The target is a bacterial toxin RNase RnlA/LsoA DBD domain-containing protein from Candidatus Beckwithbacteria, or possibly one domain of it: MESILTLDYLHSKLWFQALPSAQKELLQQSLFILEDVDLSNKTFYDYSFIIMPAAKAYEGFVKDLLLKLQLISQAQYEGRRFRVGKALNPQLAQKAPDGHEILYDDLAQVFRSEEMAAMLWQTWKLCRNRIFHYFVKDKQHITLPDAKKRLQQIVITMEEIAKALAEV

The starting design is an 81-residue minibinder: MRRRRRRRRRRREEFLELLEEELLEELESLADQAAQLAAFLASNPNISESQFRYFIKEIILLIEEMREIAEDLEEVEEERR

Here is the predicted structure of the unmutated complex.
């Protein structure tokens, strides 16, 4: 796969051009940080700082998606109580007692694809839950290759979702 | 009837346990992010005043989100009683 972690790649994509300005800036910031780190002699224990801007863009992207699909209301979109991690979680969906706040199954249904819903959830886990690892015996930090893979996954997910929306 | 009520109660209890786990994981993630930003600011004296203010604002927003999650956790604990 040709590197998708370049400004040239992103600028060539209609889905990127259509993003809100803040989301475009945040994705580009992750790429700038990655470039600076690649050119640096310094090594870091944890490279999650490369992902943080892109993760914030991804959160906004998911909220925008859910509003566009009418899976959340404008009030939920603007409110402080909506949780992307709760909404996308398939384990919560299996146990939900008729709540509309768990949206995994709804997303699978809208896209006619369990794989699309799962991809949204897995990418979310790479964005937010990665840092929790300091309490888990076997996962203490994010390496530079890991940060690159996670950043790639964010870009891939946003692109695949944009393609799927054109067909809904 | 009695069997359906037990199954519904057990399922609700399992849901609330999973929800609490999800909220705690998110709370810890936000706390770690805020700590990483604070450490960055402390170790980079050359950062511009505008960048410093930007990152302080980001930390405040993270702490505010943590407070909101704590409120959600309180609601979950009340429902589990």
């Amino acid at each position: 796969m040709e590197s998708i972690l370049t400004l040239d790649y992103l600028h060539s994509k209609l889905w990127f051009q259509a993003l809100p300005s803040a989301q475009k800036e945040l994705l580009q910031q992750s790429l700038f940080i990655l470039e600076d780190v690649d050119l640096s002699n310094k090594t870091f224990y944890d490279y999650s700082f490369i992902i943080m801007p892109a993760a914030k863009a991804y959160e906004g992207f998911v909220k925008d998606l859910l509003l566009k699909l009418q899976l959340i209301s404008q009030a939920q979109y603007e409110g402080r109580r909506f949780r992307v991690g709760k909404a996308l979680n398939p384990q919560l969906a299996q146990k939900a007692p008729d709540g509309h706040e768990i949206l995994y199954d709804d997303l699978a249904q809208v896209f006619r694809s369990e794989e699309m819903a799962a991809m949204l959830w897995q990418t979310w886990k790479l964005c937010r839950n990665r840092i929790f690892h300091y309490f888990v015996k076997d996962k203490q930090h994010i390496t530079l290759p890991d940060a690159k893979k996670r950043l790639q996954q964010i870009v891939i997910t946003m692109e695949e979702i944009a393609k799927a929306l054109a067909e809904v | 009837m009695r069997r359906r009520r037990r199954r519904r109660r057990r399922r609700r209890e399992e849901f609330l346990e999973l929800l609490e786990e999800e909220l705690l994981e998110e709370l810890e993630s936000l706390a770690d992010q805020a700590a990483q930003l604070a450490a960055f600011l402390a170790s980079n004296p050359n950062i511009s005043e505008s960048q410093f203010r930007y990152f302080i604002k980001e930390i405040i927003l993270l702490i505010e989100e943590m407070r909101e999650i704590a409120e959600d956790l309180e609601e979950v604990e009340e429902e589990r009683r």

Two binder helices lie across the site. The first runs from the target's Lys95 and Leu92, past Arg128, to Met52, while the second offers acidic side chains to the target's Lys56, Arg80, Arg81 and Arg83. All the structures and binding effects described here come from calculation rather than experiment.

In the first step, the Q36V/N44D variant is predicted to engage the target more strongly than the starting design. The binder's Gln36 hydrogen-bonds to target Ser48 and touches Met52; valine trades that bond for packing against Asp46 and Phe49, keeping Met52. Binder Phe40 settles against target Phe44 and Phe49, and the new loop residue Asp44 makes a backbone hydrogen bond to target Lys42. Better nonpolar packing is a plausible cause, although the two replacements arrive together. This variant becomes the working design.

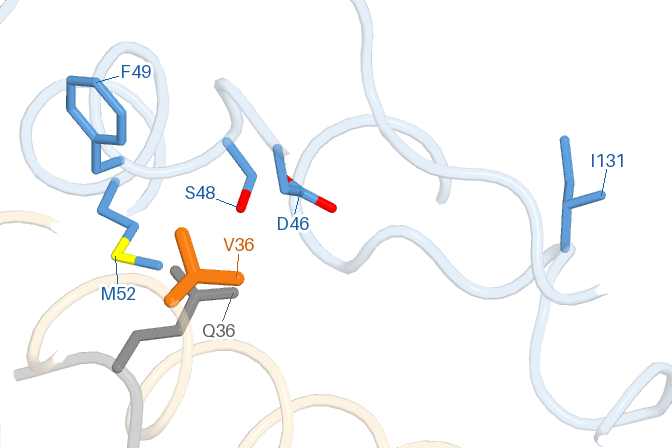
Q36V beside Asp46, Ser48, Phe49 and Met52, with the old side chain gray, the new one orange and target residues blue. In every panel, a dashed line is a polar contact in that particular model; some don't hold up in repeat predictions, and the text doesn't count them.

Modelling S43L/E75Y suggests much poorer binding. Binder Ser43 contacts target Phe44 and hydrogen-bonds through the backbone to Lys42, while binder Glu75 forms a salt bridge with target Arg81. Neither new residue finds a lasting partner, and binder Phe40 also leaves target Phe44. Both replacements are discarded.

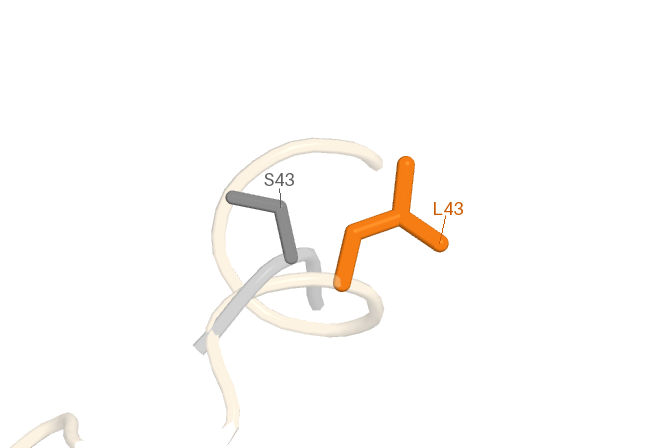
S43L, with the old binder overlaid on the new pose and no target residue near enough to draw.

The predicted effect of L19E/E28H is weaker binding. Binder Leu19 rests against target Lys86 and Leu92; glutamate pairs with the lysine but abandons the leucine, perhaps a poor exchange in a partly nonpolar spot. Binder Glu28 has little contact to lose. The working design stands.

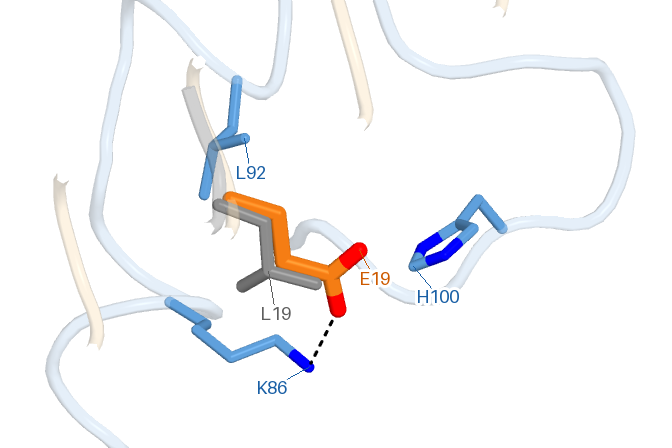
L19E with target Lys86, Leu92 and His100.

As for Q33N/S43P/Q51N, the binder ends up binding worse in the model. Its Asn33 keeps glutamine's contact with target Met52 and adds a hydrogen bond to Asn129, and position 51 stays clear of the target. Proline, which fits helices poorly, loses serine's contacts with target Lys42 and Phe44, but the blame cannot be apportioned. All three are dropped.

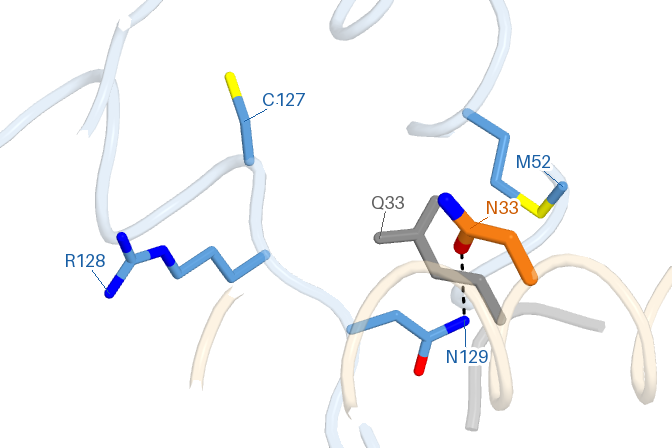
Q33N near target Met52, Cys127, Arg128 and Asn129.

The E14D variant, modelled with the target, appears to be a weaker binder and is set aside. Both acids form a salt bridge with target Lys95, so the local contacts do not explain the decline. Aspartate is less suited to helices, and the distant backbone bonds to target Lys42 disappear, which may reflect a shifted pose.

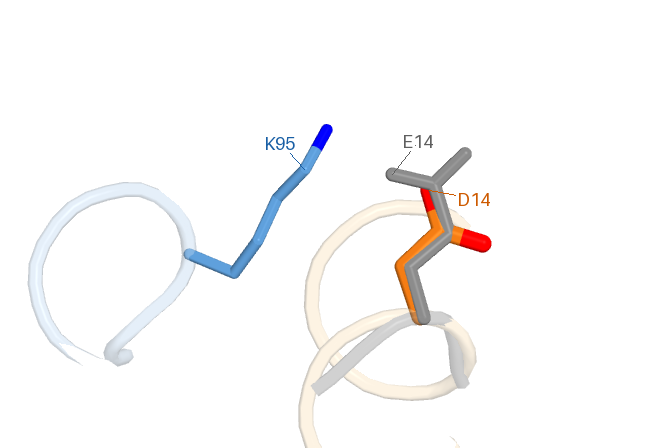
E14D beside target Lys95.

The R11L/F15D/E68W variant is predicted to engage the target far less strongly than the working design, and is rejected. Its position on the target is too uncertain for new contacts to be read. Before replacement, binder Arg11 bonds to the backbone of target Gln94, Glu68 pairs with target Arg80, and Phe15 nestles among target Leu92, Lys95, Ala96, Pro97, His100 and Ile102. Putting a charge in that largely nonpolar cradle is one possible cause.

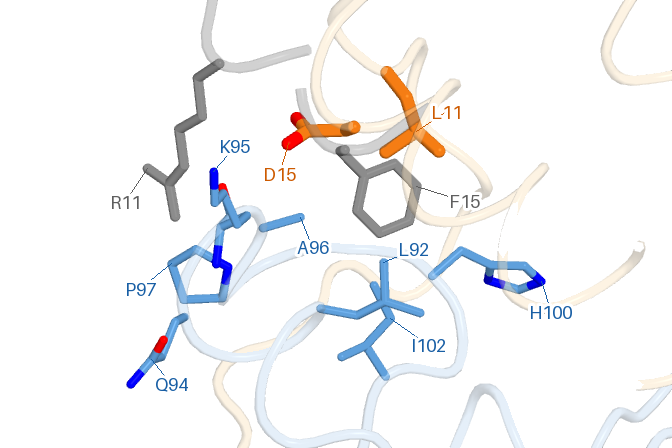
F15D and R11L, with target residues including Leu92, Gln94, Lys95 and Pro97.

Modelling E22S/E79D suggests essentially unchanged binding. Binder Glu22 touches target Gly85, hydrogen-bonds to Asn89 and pairs with Arg130, whereas serine only grazes Asn89. Binder position 79 is marginal to the interface. Glutamate's bonds may barely repay the cost of shedding water. Neither replacement is adopted.

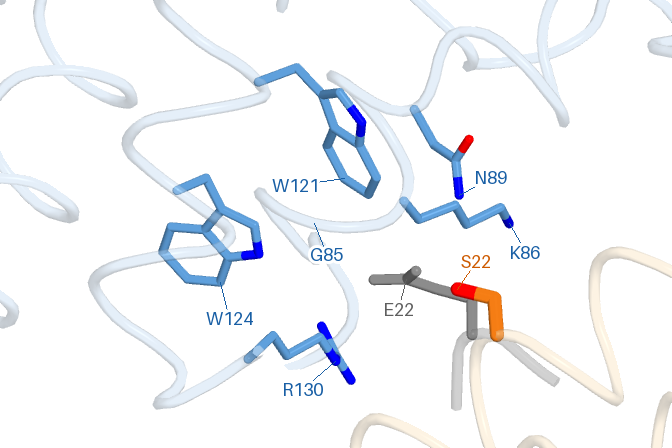
E22S among target Gly85, Lys86, Asn89 and Arg130.

The expected effect of Y54W is stronger binding. The binder's tyrosine only brushes target Leu26 and Gln29, but the larger indole ring packs against both and reaches Pro53. The added buried surface probably accounts for the gain, and Trp54 joins the working design.

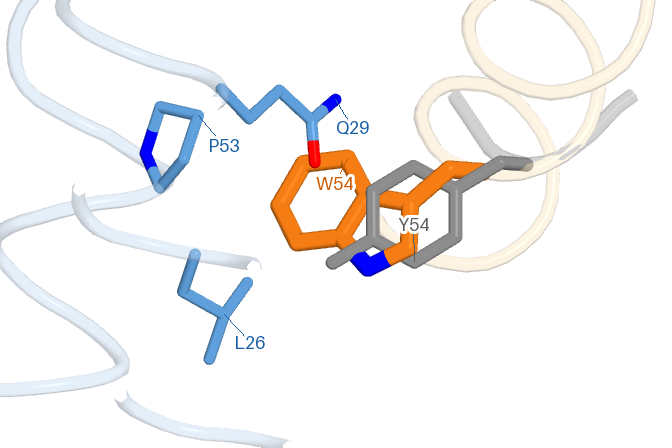
Y54W with target Leu26, Gln29 and Pro53.

With R11H/E22H/W54Q, the binder ends up with about the same predicted binding as before. Its His11 still touches target Lys95 but lacks arginine's backbone bond, and Gln54 gives up tryptophan's packing. Binder His22 loses the salt bridge to target Arg130, keeps Gly85 and Asn89, and adds Lys86, Leu92 and Trp121. Gains and losses may cancel; the working design is retained.

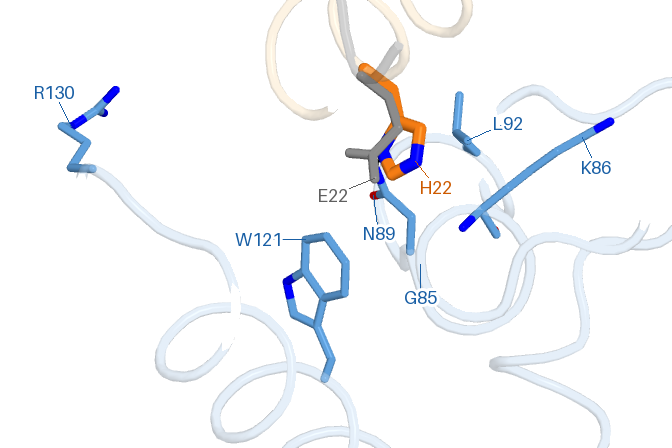
E22H with target Lys86, Asn89, Leu92, Trp121 and Arg130.

The F40L variant seems a weaker binder in the model and is not kept. Leucine touches the same target residues, Phe44 and Phe49, but may cover their rings less well than phenylalanine. The backbone bonds to target Lys42 are also lost, as is binder Trp54's contact with target Leu26.

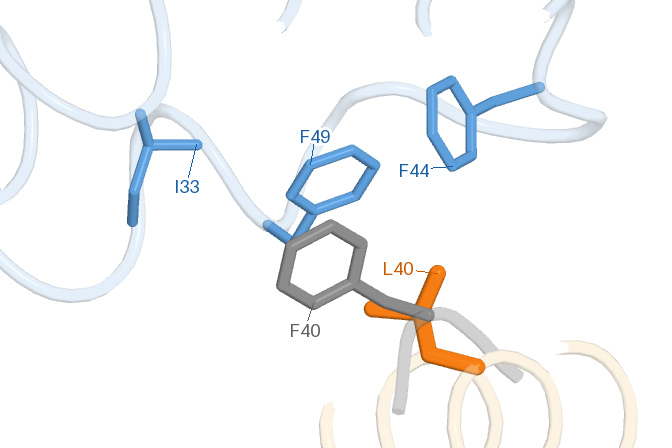
F40L near target Ile33, Phe44 and Phe49.

The F15Y/A39R/E58Y variant is predicted to engage the target more strongly than the working design. Binder Tyr58 exchanges a salt bridge with target Lys56 for packing against that lysine and Met52. Binder Tyr15 keeps target Leu92, Lys95, Ala96 and Pro97 but loses His100 and Ile102, and position 39 makes no stable contact before or after. The new packing at 58 is an appealing explanation, though it is not isolated. All three are carried forward.

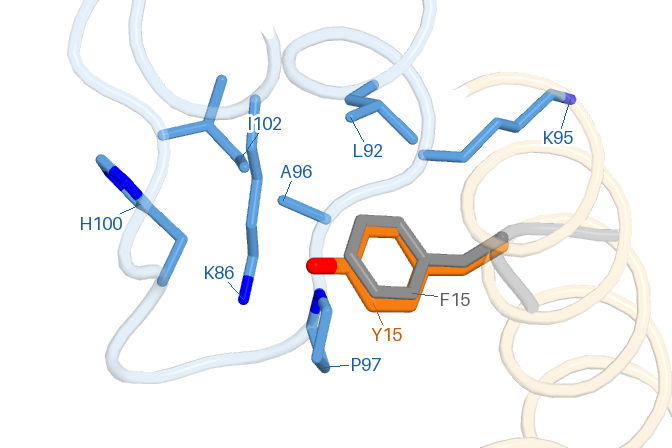
F15Y with target Leu92, Lys95, Ala96, Pro97, His100 and Ile102.

Modelling E22K/L61M suggests poorer binding. Binder Met61 reaches target Lys56, which leucine does not. Binder Lys22, however, forfeits glutamate's contacts with target Gly85, Lys86, Asn89, Leu92 and Arg130 for a hydrogen bond to Gln91. The pair is discarded.

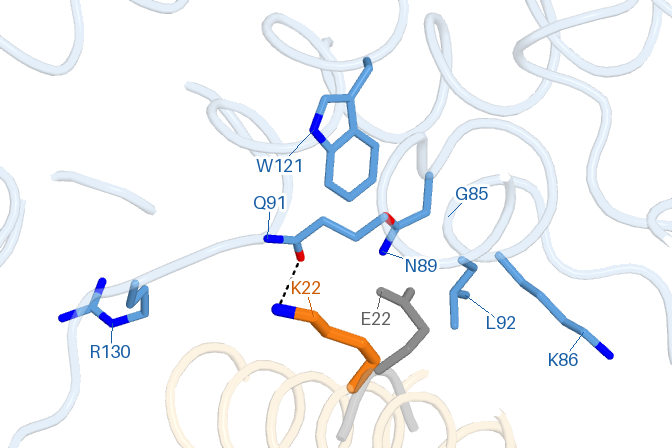
E22K with target Lys86, Asn89, Gln91 and Arg130.

The computed effect of Q33T is much weaker binding, and glutamine stays. Threonine still touches target Met52, so that contact cannot explain the drop. Farther along the helix, binder Glu22 loses its bond to target Asn89, and Glu14 and Leu18 lose packing on target Lys95. A short, branched side chain may alter how the helix sits.

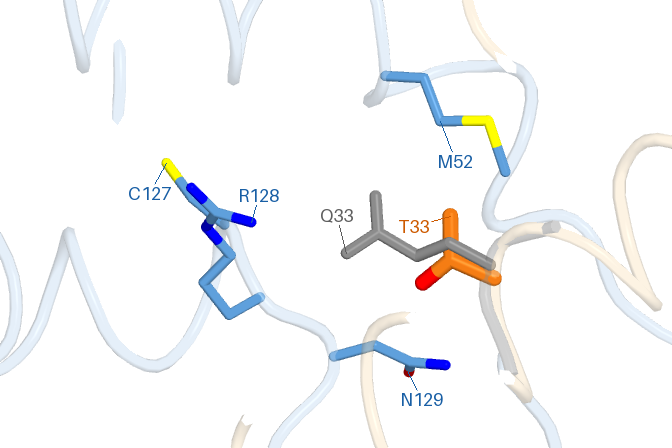
Q33T near target Met52, Cys127, Arg128 and Asn129.

As for E68D, the modelled binder ends up binding about as well as before. Aspartate preserves the backbone bond to target Arg83 and adds a salt bridge to Arg80, which is perhaps too exposed to contribute much. The binder keeps Glu68.

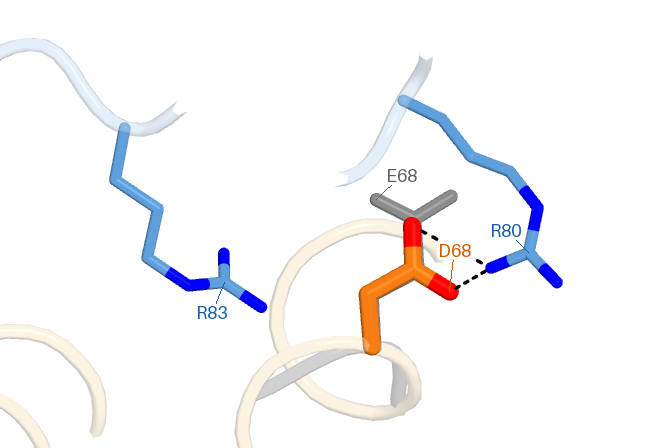
E68D with target Arg80 and Arg83.

The E22K variant, modelled on its own, appears to be a weaker binder and is rejected. Lysine again swaps glutamate's contacts for a bond to target Gln91, so the earlier decline does not require L61M. Since variants with serine or histidine here hold their ground, the trouble is probably a positive charge near target Lys86 and Arg130, more than the missing acid.

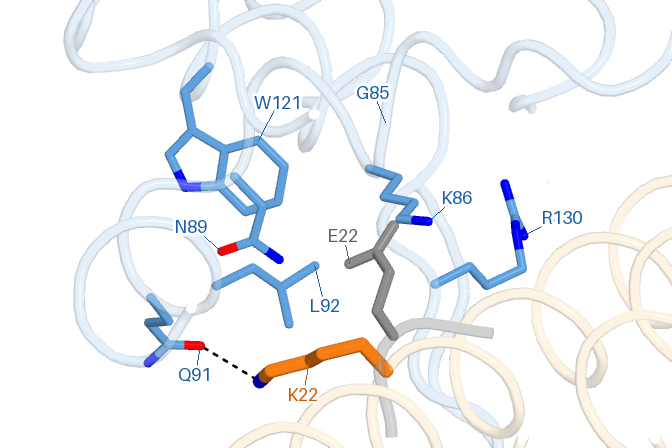
E22K near target Gly85, Lys86, Gln91 and Arg130.

The D44N variant is predicted to engage the target about as strongly as the working design, which keeps Asp44. Either residue makes the backbone bond to target Lys42. The charge thus seems dispensable, pointing to Q36V as the likelier source of the first step's gain.

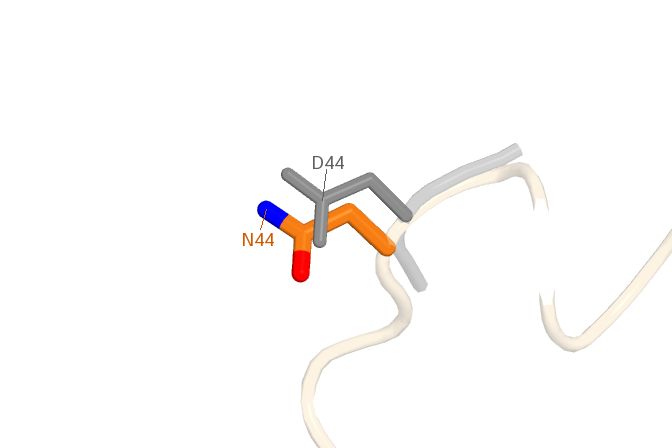
D44N, with no target residue near enough to draw.

The best design carries F15Y/Q36V/A39R/N44D/Y54W/E58Y, has a confidently modelled interface and is predicted to bind far better than the starting design: MRRRRRRRRRRREEYLELLEEELLEELESLADQAAVLARFLASDPNISESQFRWFIKYIILLIEEMREIAEDLEEVEEERR

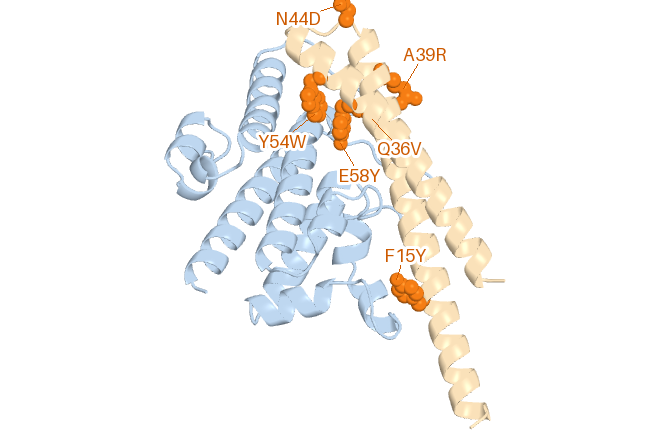
The final complex, with the target pale blue, the binder pale orange and side chains that differ from the start as orange spheres.

The predictions favor nonpolar and aromatic packing on this target. On the binder, that means valine at 36 and phenylalanine at 40 over the target's Phe44, Phe49 and Met52 patch, and tryptophan at 54 against target Leu26, Gln29 and Pro53. With less certainty, since these positions change only alongside others, they favor tyrosine at 58, an aromatic ring at 15 and leucine at 19, the latter two facing target Leu92.

Among polar binder residues, the models prefer glutamine at 33, glutamate at 14 and probably serine at 43. Acids at 26, 65, 72 and 75 complement the target's arginines, although an additional salt bridge need not help. Positions 44 and 68 accept conservative replacements, and 22 appears to tolerate neutral residues. The predictions argue against lysine at 22, threonine at 33, aspartate at 14, leucine at 40 and, more tentatively, acids at 15 or 19.